# Designing a minibinder against a DNA repair methyltransferase

The target is methylated-DNA--protein-cysteine methyltransferase from Pseudomonadota, a protein that repairs alkylated guanine in DNA.

Target sequence: MKHDTDIRWTAFDGPLGRMIVAATSQGLAGVWFDNQRHLPDMSGWREDAADPLLQRAVHELTEYFDGRRTAFDLPLDLQAGTAFQQSVWRALLAIPRGETISYRTLSERIGRPAAVRAVGSAVGRNPISVVVPCHRVLGADHSLTGYAGGLERKAALLRLENAHPQSSRTACRSANPLQGGTASGRA

Starting 92-residue minibinder: MVDYSEELKEKLEEIKGKLESDVEEAIEALMDLADDFKGRSRALYYRIMSAYEKLIDEFLQEDSEEWKKLSKEERYEKYKKQFDKLAEEVLQ

Backbone model:
Amino acid sequence: MKHDTDIRWTAFDGPLGRMIVAATSQGLAGVWFDNQRHLPDMSGWREDAADPLLQRAVHELTEYFDGRRTAFDLPLDLQAGTAFQQSVWRALLAIPRGETISYRTLSERIGRPAAVRAVGSAVGRNPISVVVPCHRVLGADHSLTGYAGGLERKAALLRLENAHPQSSRTACRSANPLQGGTASGRA
Amino acid sequence: MVDYSEELKEKLEEIKGKLESDVEEAIEALMDLADDFKGRSRALYYRIMSAYEKLIDEFLQEDSEEWKKLSKEERYEKYKKQFDKLAEEVLQ
């Protein structure tokens, strides 16, 4: 019988501030920037800096921030989310490093083109920052719009990935993507 | 221990008022309400999240053939009936 109360966590200092990582028996369940929006209630969690999965997560995140890692090899546990939230977060995983998409394109990819605002809300509640790449989703005008860790961190992550929006070409849209463009109008 | 019933009734009624004009706003407001209780009551947090999940599941049915045949008024009545059930479950 599995229970969801055995959550282990540790913290480490990264270039964007202190970060918290957490795991369940199913995998990495959280990565948060200290003092971000939508932090979990950590009561009852067990601090364990020696946990092998947490150590892997800290190691891989450190390599990522050092520019030496482009993909993560970590088992993920998204079970804290509703089925809808999980579908959104899994779709985020498919956005390659160095690329960004709009919230509308993300909604289309999960088969819910009418649910853009609900998708945006789920994106902002991504429990596994960086590893589940919610920072790769932008507004239709390429604006950063929001990020639970703050817009400065979102911009820094995009710069690290060489995916920073082109501010000097504000008239240039992502109209070139196949299905994510505005081929069907504003819908 | 702490009785949140009156606060919840007020907030749930406010959210219900969004259903006619903007179901997505109501869904978003339920998520925000859940976040409000995350550090105040774990039991209420999960009950509100259950309501959120059920409301969004209903909203996602709007893409179905059956829902596409419904008028705006018929859709609103379905949301209203569902929301009343969800509010009762949260207030237990």

The site on the target includes the stretches Thr82–Gln85 and Gly111–Ala118, nearby helical residues Ser121 and Arg125, and loop residues near the N-terminus and between His38 and Ser43. The binder faces it mainly with helices 2 and 3.

However plausible they seem, all structures and binding effects here are computed, not measured. Each step makes one substitution in the baseline, the best binder so far.

## Step 1: M49K

What does lysine do in place of helix 3's Met49?

Prediction: Binding is expected to weaken. Met49 only grazes target Thr82 and Gln85, whereas lysine hydrogen-bonds to the backbone of target Ala80. That bond may not repay the cost of partly burying a charge.

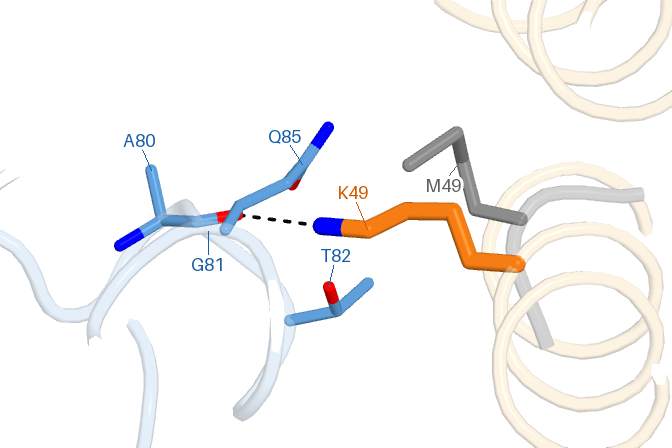
M49K near target Ala80, Gly81, Thr82 and Gln85, with the old side chain gray, the new one orange and target residues blue. Here and below, any dashes link polar atoms that lie close in one sampled model; a bond that most other predictions lack is treated as absent in the text.

## Step 2: E28K

What follows from reversing the charge of Glu28 in helix 2?

Prediction: The variant comes out far behind. Glu28 forms a salt bridge with target Arg117; with lysine, no reliable complex is modelled. Repulsion between the positive side chains is a likely cause.

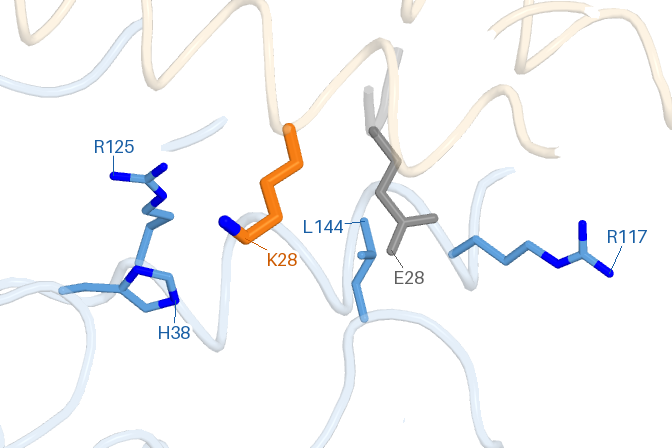
E28K with target His38, Arg117, Arg125 and Leu144.

## Step 3: D22H

How does histidine fare in place of the binder's loop residue Asp22?

Prediction: Predicted binding is much weaker. Asp22 also pairs with target Arg117, and without it the binder's placement becomes uncertain. Histidine, mostly neutral, probably cannot replace that charge attraction.

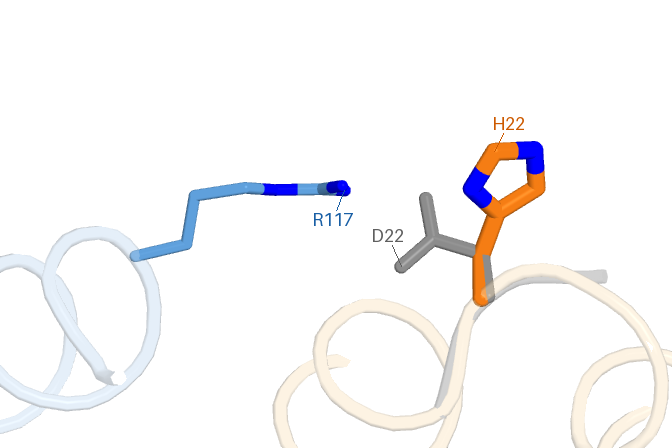
D22H laid onto the baseline's pose, beside target Arg117.

## Step 4: E28D

What if binder position 28 stays acidic but gets shorter?

Prediction: This is expected to reduce affinity sharply. Glutamate's bridge to target Arg117 gives way to an unresolved binding mode. Since both lysine and aspartate fall behind, the position seems to need reach as well as negative charge.

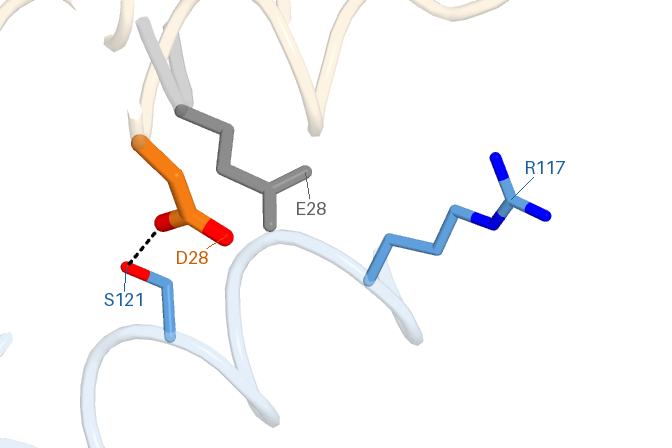
E28D with target Arg117 and Ser121.

## Step 5: L60D

What happens when Leu60 in helix 3 becomes acidic?

Prediction: The substitution is expected to hurt. Leu60 rests against target Arg112 and hydrogen-bonds to it through its own backbone. Aspartate keeps the contact but trades the hydrogen bond for a salt bridge. Binder Asp57 also pairs with Arg112, and binder Glu53 bonds to the backbone of target Phe84, but binder Tyr52 leaves target Thr82. The polar gains apparently do not cover the lost nonpolar contact.

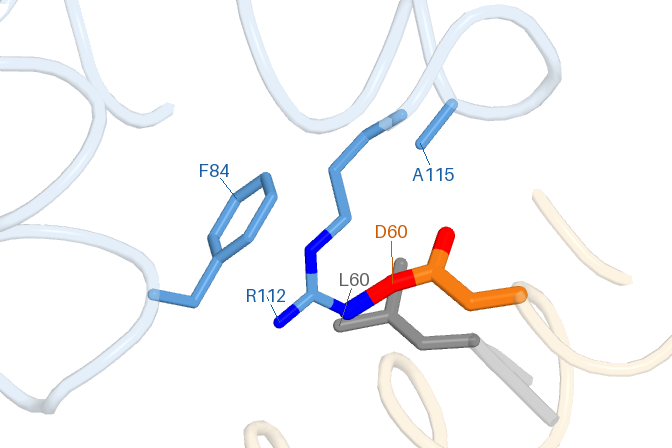
L60D with target Phe84, Arg112 and Ala115.

## Step 6: E25K

What is the effect of lysine at helix 2's Glu25?

Prediction: Predicted binding drops steeply. Glu25 only brushes target Arg117, yet the lysine variant has no dependable docked arrangement. Glu25 may contribute to an acidic patch that attracts the arginine without close contact.

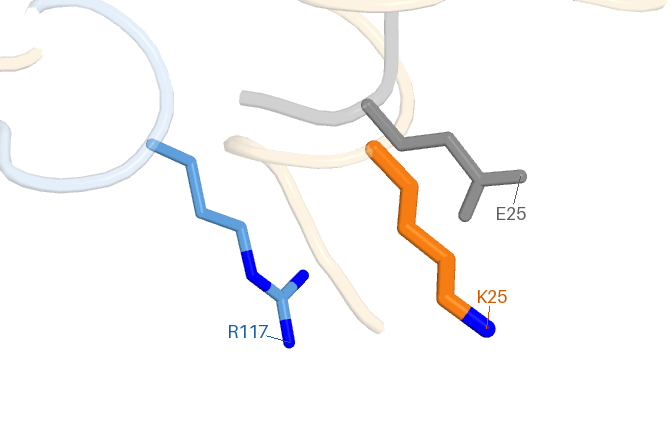
E25K beside target Arg117.

## Step 7: D35Q

How does a neutral amide compare with Asp35 in helix 2?

Prediction: It comes out far behind. Asp35 makes a salt bridge with target Arg125, while the glutamine variant cannot be placed with confidence. Glutamine can hydrogen-bond, so the missing charge, or perhaps the extra length, probably matters.

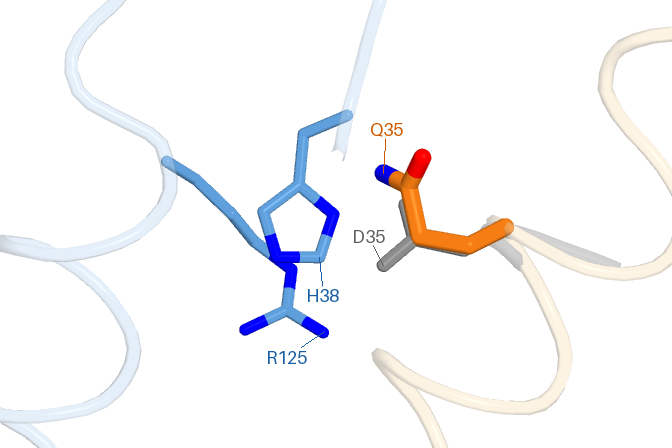
D35Q laid onto the baseline's pose, with target His38 and Arg125.

## Step 8: D22Y

What does tyrosine do at binder position 22?

Prediction: It is expected to hurt badly. Aspartate's bridge to target Arg117 is removed, and no convincing complex emerges. Aromatic rings can stack against arginine, but this result and D22H suggest a preference for a small acid.

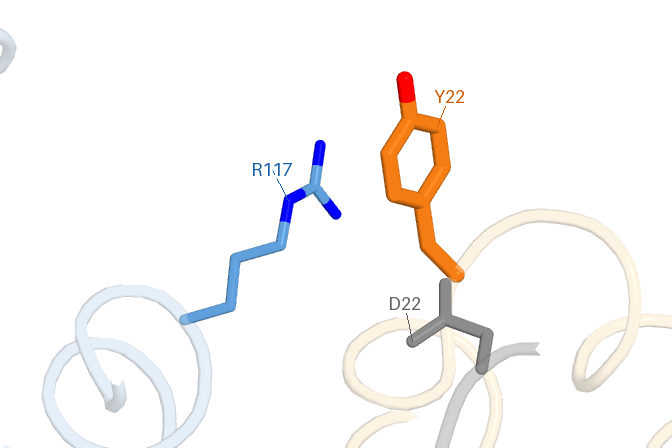
D22Y beside target Arg117.

## Step 9: D57E

What comes of lengthening Asp57 in helix 3?

Prediction: This is expected to enhance affinity. Neither residue keeps a lasting contact with the target, so contacts do not explain the gain. Glutamate's greater helix propensity may steady the binder. D57E joins the baseline.

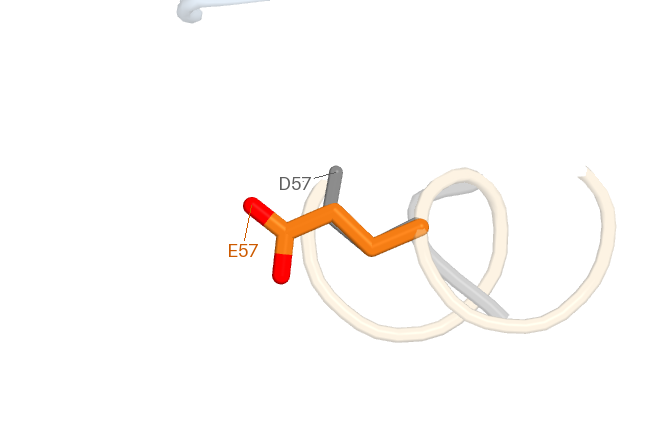
D57E, with no target residue close enough to draw.

## Step 10: R42K

How does lysine compare with Arg42 in helix 3?

Prediction: Predicted binding is stronger. Arg42 forms a salt bridge with target Asp41. Lysine instead lies against Asp41 and hydrogen-bonds to target Ser43, including its backbone, while binder Met49 gains contact with target Met1. The smaller charged tip may fit this loop better. R42K is carried forward.

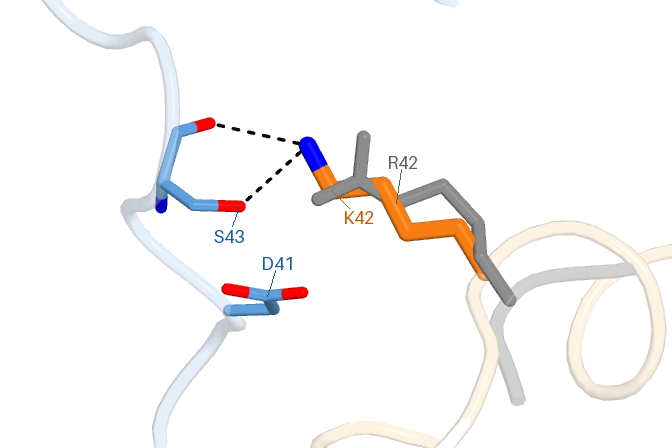
R42K with target Asp41 and Ser43.

## Step 11: Y46D

What if Tyr46 in helix 3 becomes aspartate?

Prediction: The variant comes out behind. Tyrosine leans on target His3, whereas aspartate finds no stable partner. Binder Glu24 gains hydrogen bonds to the backbone of target Arg117 and Ala118, but binder Lys38, Lys42 and Met49 lose links to target Leu39, Ser43 and Met1, respectively. The ring probably supports this edge of the interface.

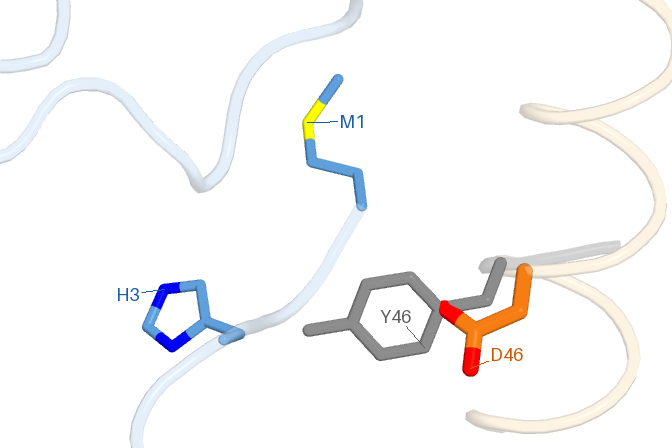
Y46D with target Met1 and His3.

## Step 12: M31L

What does leucine do in place of helix 2's Met31?

Prediction: It is expected to help. Methionine sits against target Arg125; leucine touches both Arg125 and Ser121, and binder Tyr52 gains contact with target Gln85. The branched, less flexible side chain may fit this helix surface more snugly. M31L enters the baseline.

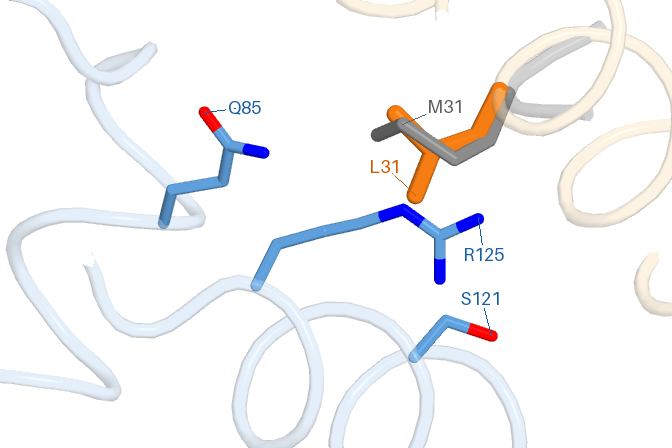
M31L with target Gln85, Ser121 and Arg125.

## Step 13: D63Y

How does tyrosine fare at Asp63 in helix 3?

Prediction: Predicted binding is far weaker. Asp63, which pairs with target Arg112 in the starting design, now only skims Gly111, Arg112 and Ala114. Tyrosine holds no persistent contact, and binder Tyr46 and Met49 lose target His3 and Met1. Lost attraction to Arg112 may contribute, though the local contacts hardly explain so large a drop.

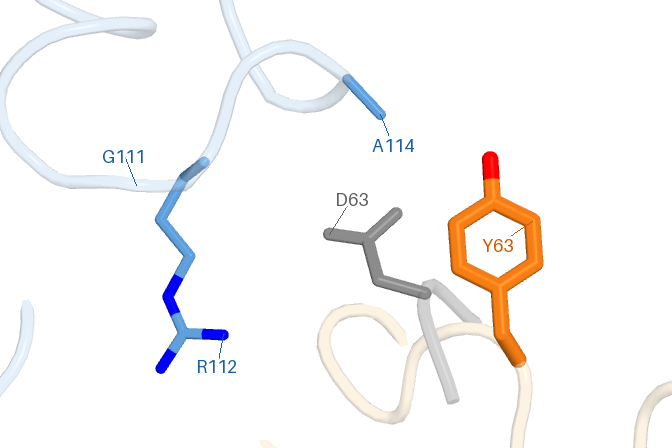
D63Y with target Gly111, Arg112 and Ala114.

## Step 14: Y52L

What happens when leucine replaces Tyr52 in helix 3?

Prediction: This is expected to reduce affinity greatly. Tyrosine lies across target Thr82 and Gln85, and with leucine the binder finds no trustworthy position. Leucine presumably lacks the reach and flat surface this patch favors.

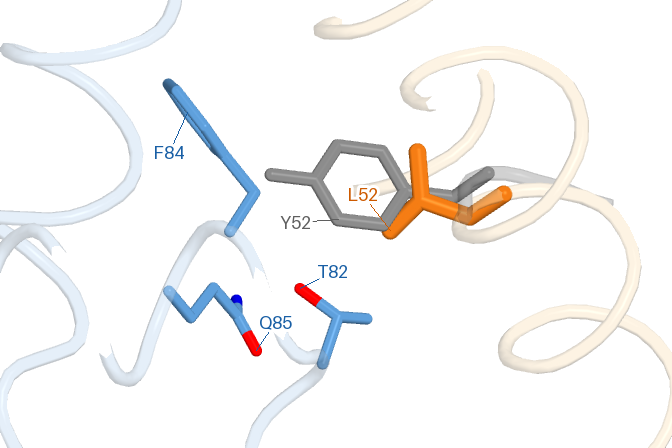
Y52L with target Thr82, Phe84 and Gln85.

## Step 15: L60F

What does a larger hydrophobic residue do at binder position 60?

Prediction: It comes out far behind. Leucine nestles against target Phe84 and Arg112. Phenylalanine keeps these and adds Ala115, while binder Phe59 gains target Ala114. However, binder Glu28 loses its bridge to target Arg117, and binder Lys38 loses target Leu39 and Pro40. The extra bulk may tilt the binder away from those partners.

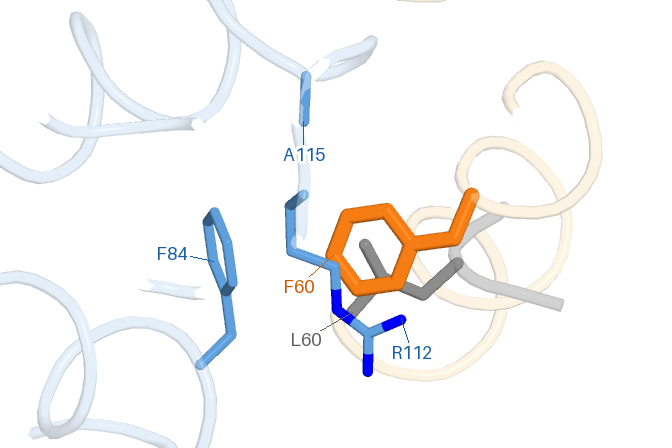
L60F with target Phe84, Arg112 and Ala115.

## The resulting design

The best design carries M31L/R42K/D57E. It comes out far ahead of the start in the prediction, with a confidently modelled interface.

Final sequence: MVDYSEELKEKLEEIKGKLESDVEEAIEALLDLADDFKGRSKALYYRIMSAYEKLIEEFLQEDSEEWKKLSKEERYEKYKKQFDKLAEEVLQ

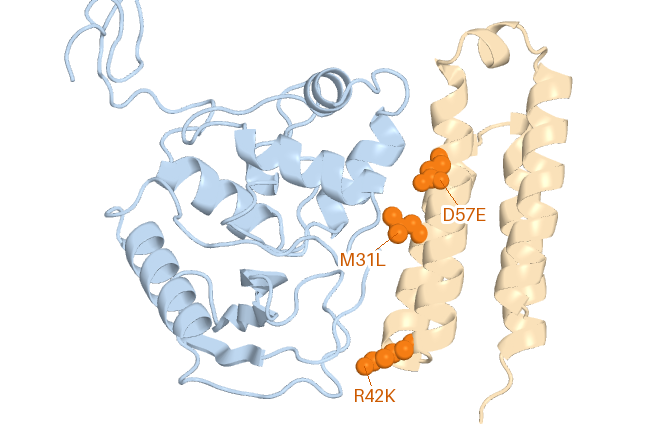
The final complex, with the target pale blue, the binder pale orange and side chains that differ from the start as orange spheres.

## What this target wants

The predictions favor acidic binder residues around the target's arginines: Asp22 and Glu28 for Arg117, with Glu25 nearby, and Asp32 and Asp35 for Arg125. Binder Glu24 adds bonds to the backbone of target Arg117 and Ala118. Glu24 and Asp32 remain untested.

They also favor well-fitted nonpolar and aromatic side chains: binder Leu31 against target Ser121 and Arg125, Tyr46 against His3, Met49 against Met1, Tyr52 against Thr82 and Gln85, and Leu60 against Phe84 and Arg112. Binder Glu53, Ile56 and Phe59, also untested, meet target Thr82, Phe84 and Ala115, respectively. Lysine suits binder position 42, glutamate 57 and aspartate 63.

The predictions argue against neutralizing or reversing the binder's acidic patch, shortening Glu28, removing the rings at 46 and 52, placing lysine at 49, or making Leu60 acidic or bulkier. A new contact can come at the cost of more valuable ones elsewhere.